# Reshaping a helical minibinder against an MmcQ/YjbR family protein

A tryptophan on a loop is the landmark of this site on the target, an MmcQ/YjbR family DNA-binding protein. The site also includes strands bearing both greasy and positively charged side chains, and a helical stretch with a histidine.

Target sequence: MNATGEDARRYALSLPDTTEQFAWGMPIFRVGGKLFLTLPEEETSMAVRCPIIDRDELVVAEPAKFWIAPHEAGNAWVRARLAALDDRAELEAIIADSWRQAAPRHLLGDDE

Starting binder, 69 residues long: MTKEEKILERVRKRFKILIAIDPEAEKQHHTALLLILSDYDLTPEEERKLMSIGIKLHAKVKKEWEESQ

All structures and outcomes here are computed, with none measured at the bench. Each variant is built on and compared with the template, meaning the best design so far. Swaps always refer to the binder.

## Ser38→Glu

Ser38, on the binder's second helix, rests against target Leu35 and makes a backbone hydrogen bond to target Arg49. Should it become glutamate, recognition of the target is predicted to deteriorate.

The variant has no reliable modelled placement, so contacts cannot explain the loss. An acid seems a natural partner for arginine, but glutamate may be too long here.

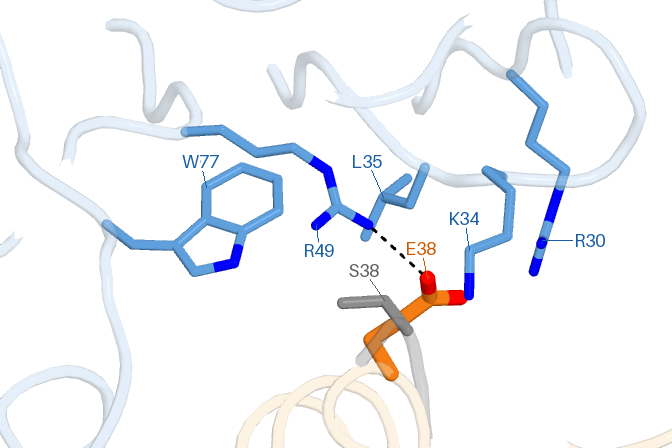
Ser38→Glu, with the old side chain in gray, the new one in orange, and target residues including Leu35 and Arg49 in blue. Each close-up shows one of several predicted models, with close polar atoms joined by dashes; a bond that most other predictions lack is treated as absent in the text.

## Ile21→Met

Ile21, on the binder's first helix, has no consistent contact with the target. If it were changed to methionine, predicted binding would be improved.

Met21 reaches target Pro70, while binder Arg14 loses its hydrogen bond to that proline's backbone. The longer, flexible side chain plausibly finds nonpolar surface that isoleucine misses. This variant becomes the template.

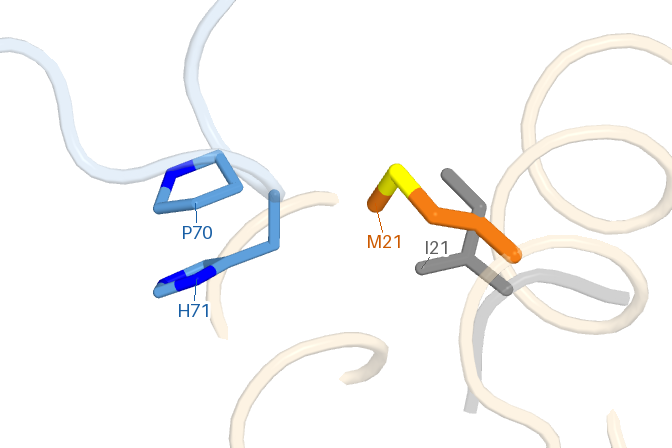
Ile21→Met beside target Pro70 and His71.

## Gln28→Lys/Glu47→Arg

Binder Gln28, on the second helix, leans on target His71, and Glu47, on the third, forms a salt bridge with target Arg30. If lysine and arginine replace them, binding is expected to go down sharply.

No convincing complex emerges. Repulsion from target Arg30 is a likely contributor, though this variant cannot separate the two swaps.

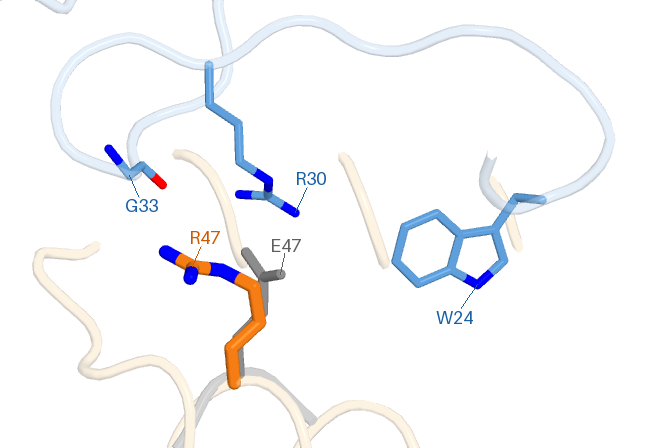
Glu47→Arg, overlaid on the template's pose, near target Trp24 and Arg30.

## Glu47→Met

Here only Glu47, the binder's partner for target Arg30, changes. Should it become methionine, predicted recognition will deteriorate severely.

The binder finds no dependable position. Methionine has similar length but no charge, which suggests that the salt bridge matters in this template.

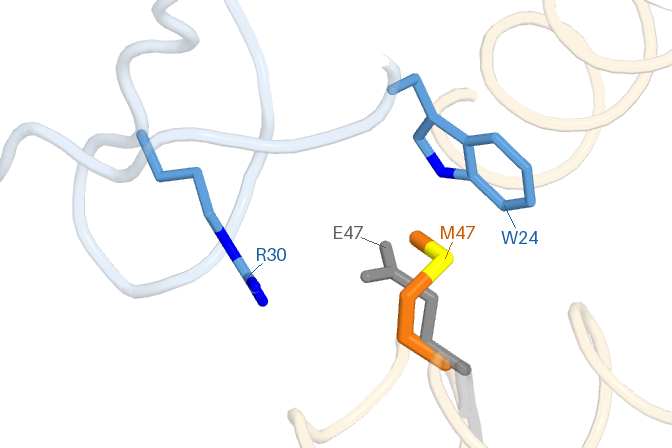
Glu47→Met near target Trp24 and Arg30.

## Arg10→Lys/Ala32→Gln

Binder Arg10, on the first helix, grazes target Gly74 and Asn75, while Ala32, on the second, brushes target His71 and Asn75. If they became lysine and glutamine, modelled binding would be badly compromised.

The docking is uncertain, and such light contacts do not explain the drop. Glutamine might crowd a space that suits alanine, but neither swap is tested alone.

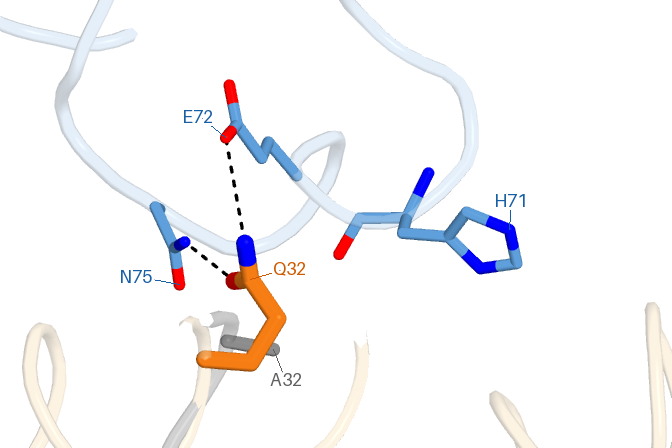
Ala32→Gln near target His71, Glu72 and Asn75.

## Leu35→His/Ser38→Trp

The binder's Leu35 nestles against target Glu72, Asn75 and Trp77, while its Ser38 meets target Arg49 and the target's own Leu35. If histidine and tryptophan are put in their places, predicted binding will fall steeply.

No trustworthy arrangement results. A polar ring replacing leucine and a bulky one replacing serine could each keep the helix from seating.

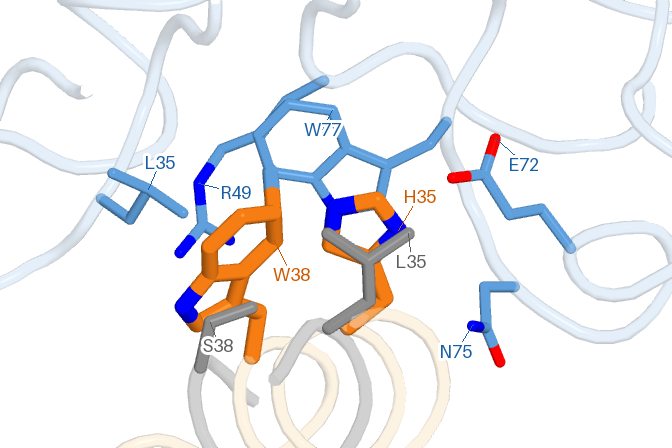
Leu35→His/Ser38→Trp among target Leu35, Arg49, Glu72, Asn75 and Trp77.

## Glu47→Lys

Binder Glu47 still pairs with target Arg30 in the template. Should it become lysine, recognition is expected to deteriorate greatly.

Again the placement is unresolved. With both neutral and positive replacements faring poorly, the simplest inference is that target Arg30 needs an acidic partner.

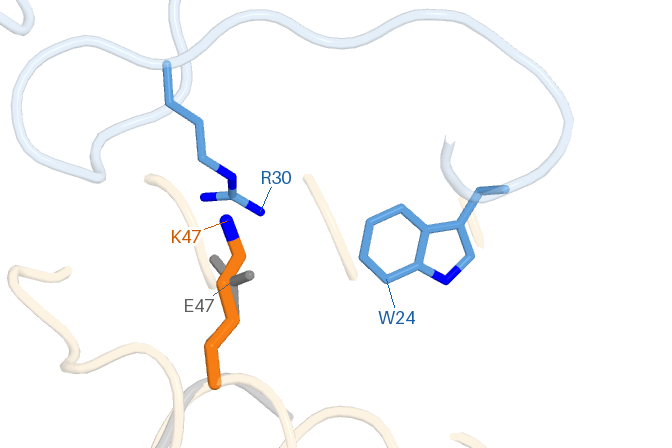
Glu47→Lys, overlaid on the template's pose, near target Trp24 and Arg30.

## Arg14→Lys

Binder Arg14, on the first helix, skims target Pro70, His71, Ala73 and Gly74. If it were replaced by lysine, computed binding would be compromised.

Lys14 brushes only target His71 and Gly74, and binder Met21 loses contact with target Pro70. Since the charge is unchanged, arginine's reach or broad, flat tip probably makes the difference.

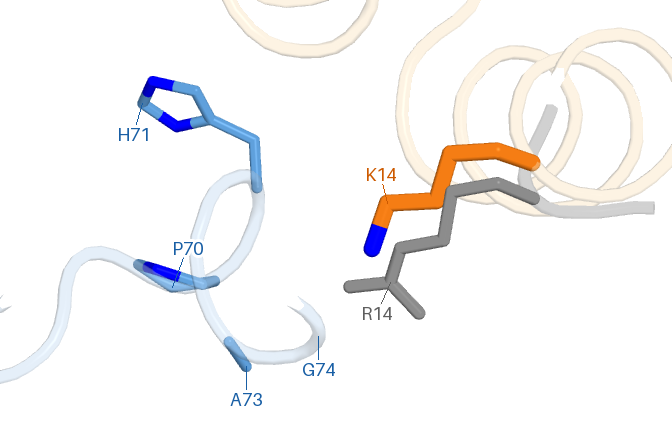
Arg14→Lys beside target Pro70, His71, Ala73 and Gly74.

## Leu34→Asp/Ser38→Asp

Binder Leu34 lies against target Trp24 and Leu35. One helical turn along, Ser38 contacts target Leu35 and Arg49. If both become aspartate, binding is predicted to go up.

Asp34 keeps both neighbours, hydrogen-bonds to target Trp24, and takes over the salt bridge to target Arg30 from binder Glu47. Asp38 forms a salt bridge with target Arg49 and backbone-mediated hydrogen bonds with target Lys34 and Leu35. Elsewhere, binder Arg14 gains a hydrogen bond to target Asn75, and binder Lys27 meets target Trp24 and Gly25.

Short acids seem to suit this basic patch, and aspartate may fit at position 38 where glutamate does not. Both swaps enter the template, with their separate contributions unknown.

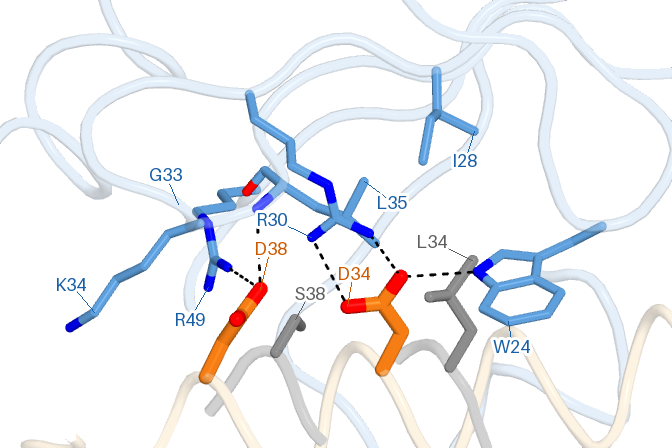
Leu34→Asp/Ser38→Asp among target Trp24, Arg30, Lys34, Leu35 and Arg49.

## Asp34→Leu/Asp38→Asn

Binder Asp34 and Asp38 now pair with target Arg30 and Arg49, respectively. Should they become leucine and asparagine, modelled recognition will deteriorate.

Leu34 touches target Leu35, and Asn38 keeps backbone-mediated hydrogen bonds, but both salt bridges vanish. Contacts gained elsewhere, such as binder Thr31 against target His71, apparently cannot make up for the losses.

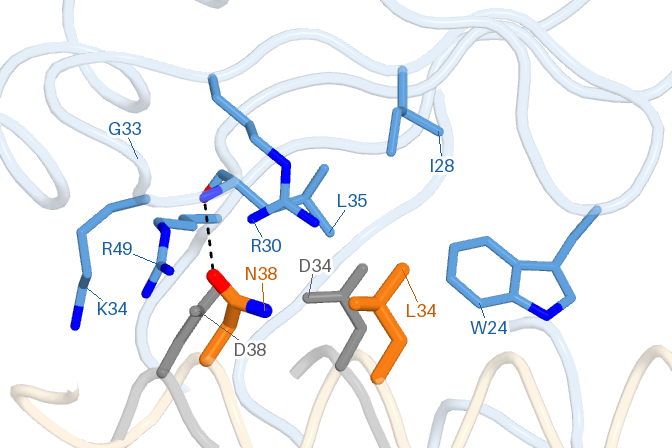
Asp34→Leu/Asp38→Asn near target Trp24, Arg30, Leu35 and Arg49.

## Asp34→Glu/Asp38→Asn

The same two aspartates, partners of target Arg30 and Arg49, change again. If they were glutamate and asparagine, predicted binding would be compromised.

Glu34 preserves the hydrogen bond to target Trp24 and the bridge to target Arg30, whereas Asn38 offers target Arg49 only a hydrogen bond. Both asparagine variants point toward the charge at position 38, though neither isolates it.

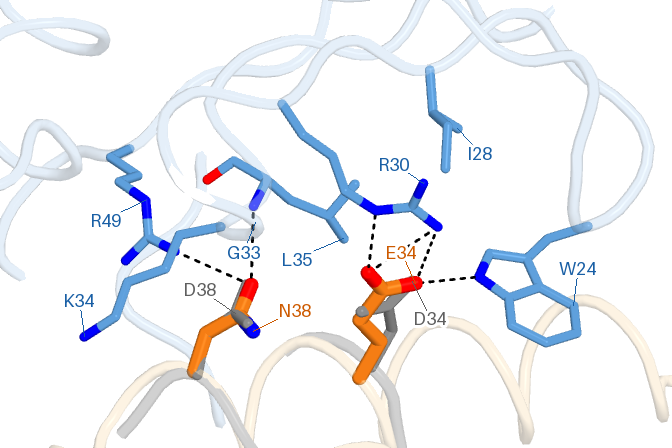
Asp34→Glu/Asp38→Asn near target Trp24, Arg30, Lys34 and Arg49.

## His30→Leu/Asp34→Leu

Binder His30, on the second helix, sits against target Trp24, while Asp34 engages target Trp24, Arg30 and Leu35. If both become leucine, binding is expected to go up.

Leu30 stays against the tryptophan, and Leu34 covers target Ile28 and Leu35. Binder Thr31 now hydrogen-bonds to target Trp24 and touches target His71, although binder Met21 leaves target Pro70.

The leucines plausibly form a nonpolar surface while threonine takes over the hydrogen bond to the indole ring. An acid at position 34 thus appears dispensable in this setting. Both swaps are carried into the template.

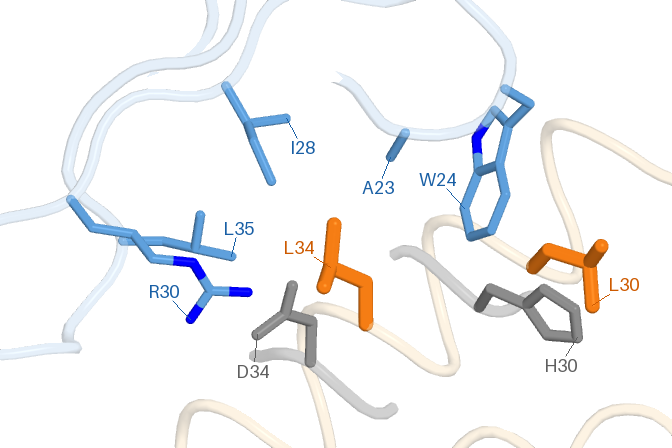
His30→Leu/Asp34→Leu beside target Trp24, Ile28 and Leu35.

## Gln28→Pro/Thr31→His

Binder Gln28 and Thr31 both touch target His71, and Thr31 also hydrogen-bonds to target Trp24. Should they become proline and histidine, recognition is predicted to deteriorate.

Pro28 keeps its contact. His31 trades threonine's partners for target Met26 and Pro40, plus hydrogen bonds to target Thr38 and Glu72. The lost bond to the tryptophan, or strain from proline within a helix, may outweigh these additions.

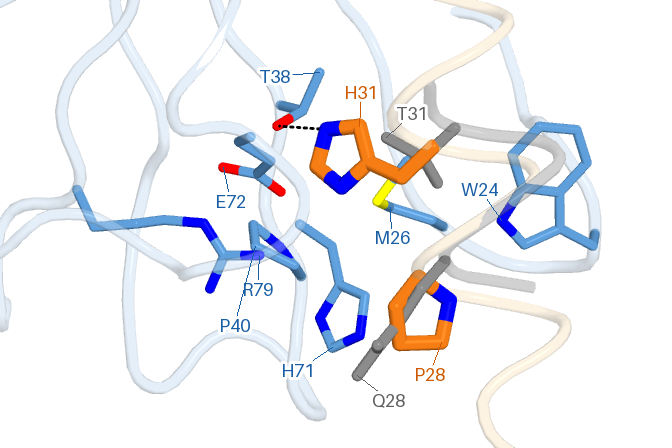
Gln28→Pro/Thr31→His among target Trp24, Met26, Thr38, His71 and Glu72.

## Asp38→Leu/Asp39→Val

Binder Asp38 holds target Lys34, Leu35 and Arg49, and its neighbour Asp39 hydrogen-bonds to target Asn75. If leucine and valine replace them, computed binding will go down steeply.

The model yields no credible complex. Neither new side chain can form a salt bridge or hydrogen bond, which probably leaves polar target groups without partners.

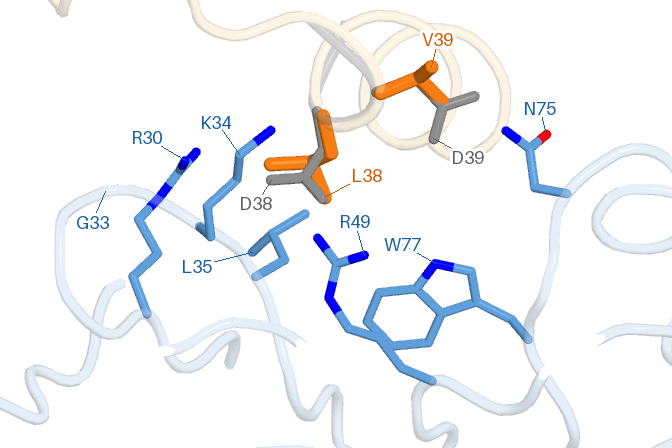
Asp38→Leu/Asp39→Val, overlaid on the template's pose, near target Lys34, Arg49 and Asn75.

## Gln28→Leu/Leu30→Val

Binder Gln28 lies against target His71, and binder Leu30 against target Trp24. If they were changed to leucine and valine, predicted binding would be severely compromised.

Both positions keep their partners. Target Trp24 gains binder Ile55 as a neighbour but loses binder Lys27 and the hydrogen bond from binder Thr31. Valine, shorter and less comfortable in a helix, may disturb the fit around the ring, though the swap at position 28 could also be responsible.

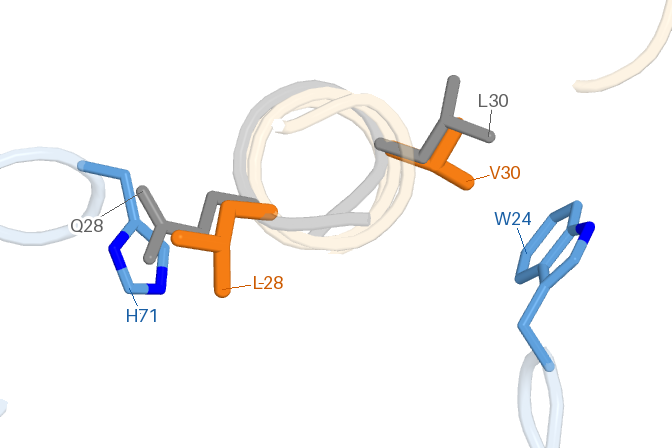
Gln28→Leu/Leu30→Val beside target Trp24 and His71.

## Arg14→Asn/Asp41→Leu

Binder Arg14 touches target Gly74 and hydrogen-bonds to target Asn75, while Asp41, in a binder loop, forms a salt bridge with target Lys34. If they become asparagine and leucine, binding is expected to drop sharply.

Neither new residue keeps a steady contact, and binder Thr31, Asp39 and Tyr40 lose hydrogen bonds too. Removing the two anchors together seems to loosen the wider interface.

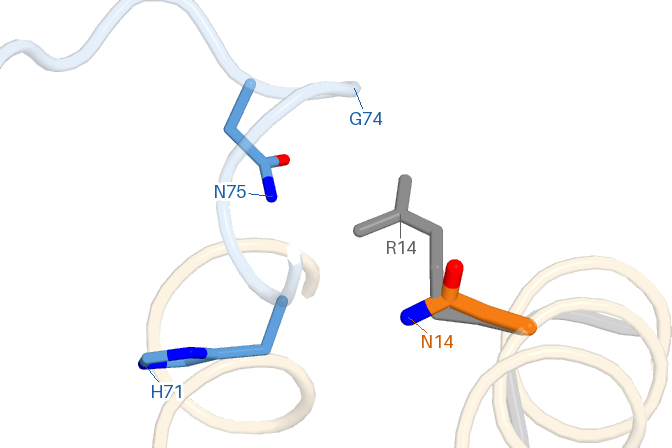
Arg14→Asn near target His71, Gly74 and Asn75.

## The resulting design

The best design is the template left by His30→Leu/Asp34→Leu. Because position 34 returns to leucine, its net change is Ile21→Met/His30→Leu/Ser38→Asp. It is predicted to bind far better than the starting design, with a confidently modelled interface.

Final sequence: MTKEEKILERVRKRFKILIAMDPEAEKQHLTALLLILDDYDLTPEEERKLMSIGIKLHAKVKKEWEESQ

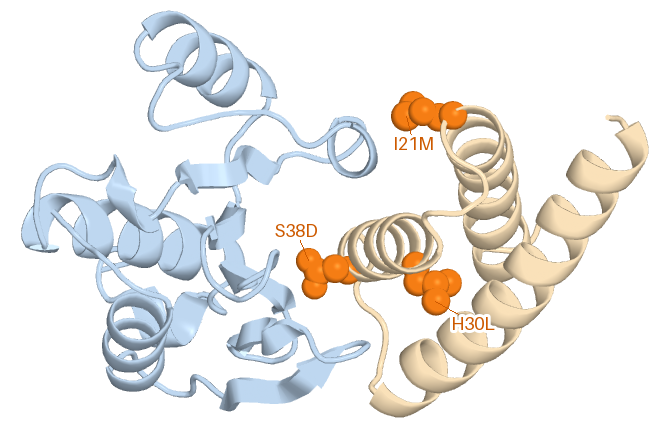
The whole final complex, with the target in pale blue, the binder in pale orange, and side chains that differ from the start as orange spheres.

## What this target wants from a binder

The predictions favor an interface carried by the binder's second helix, with leucines at its centre: position 30 against target Trp24, 34 against target Ile28 and Leu35, and 35 against target Glu72, Asn75 and Trp77. A small hydrogen-bonding residue, binder Thr31, links target Trp24 and His71, and binder Leu18 and Gln28 also flank that histidine.

Around this centre they favor acids facing the target's bases: binder Asp38 for target Arg49, Asp41 for target Lys34, and Glu47 for target Arg30. On the first helix they prefer arginine at 14 and methionine at 21, although the methionine's contact does not persist in the final model.

They disfavor neutral or positive replacements at 47, glutamate at 38 and lysine at 14. More tentatively, since the evidence comes from paired swaps, they argue against large nonpolar residues at 38, proline at 28, and changes that cost target Trp24 its hydrogen bond.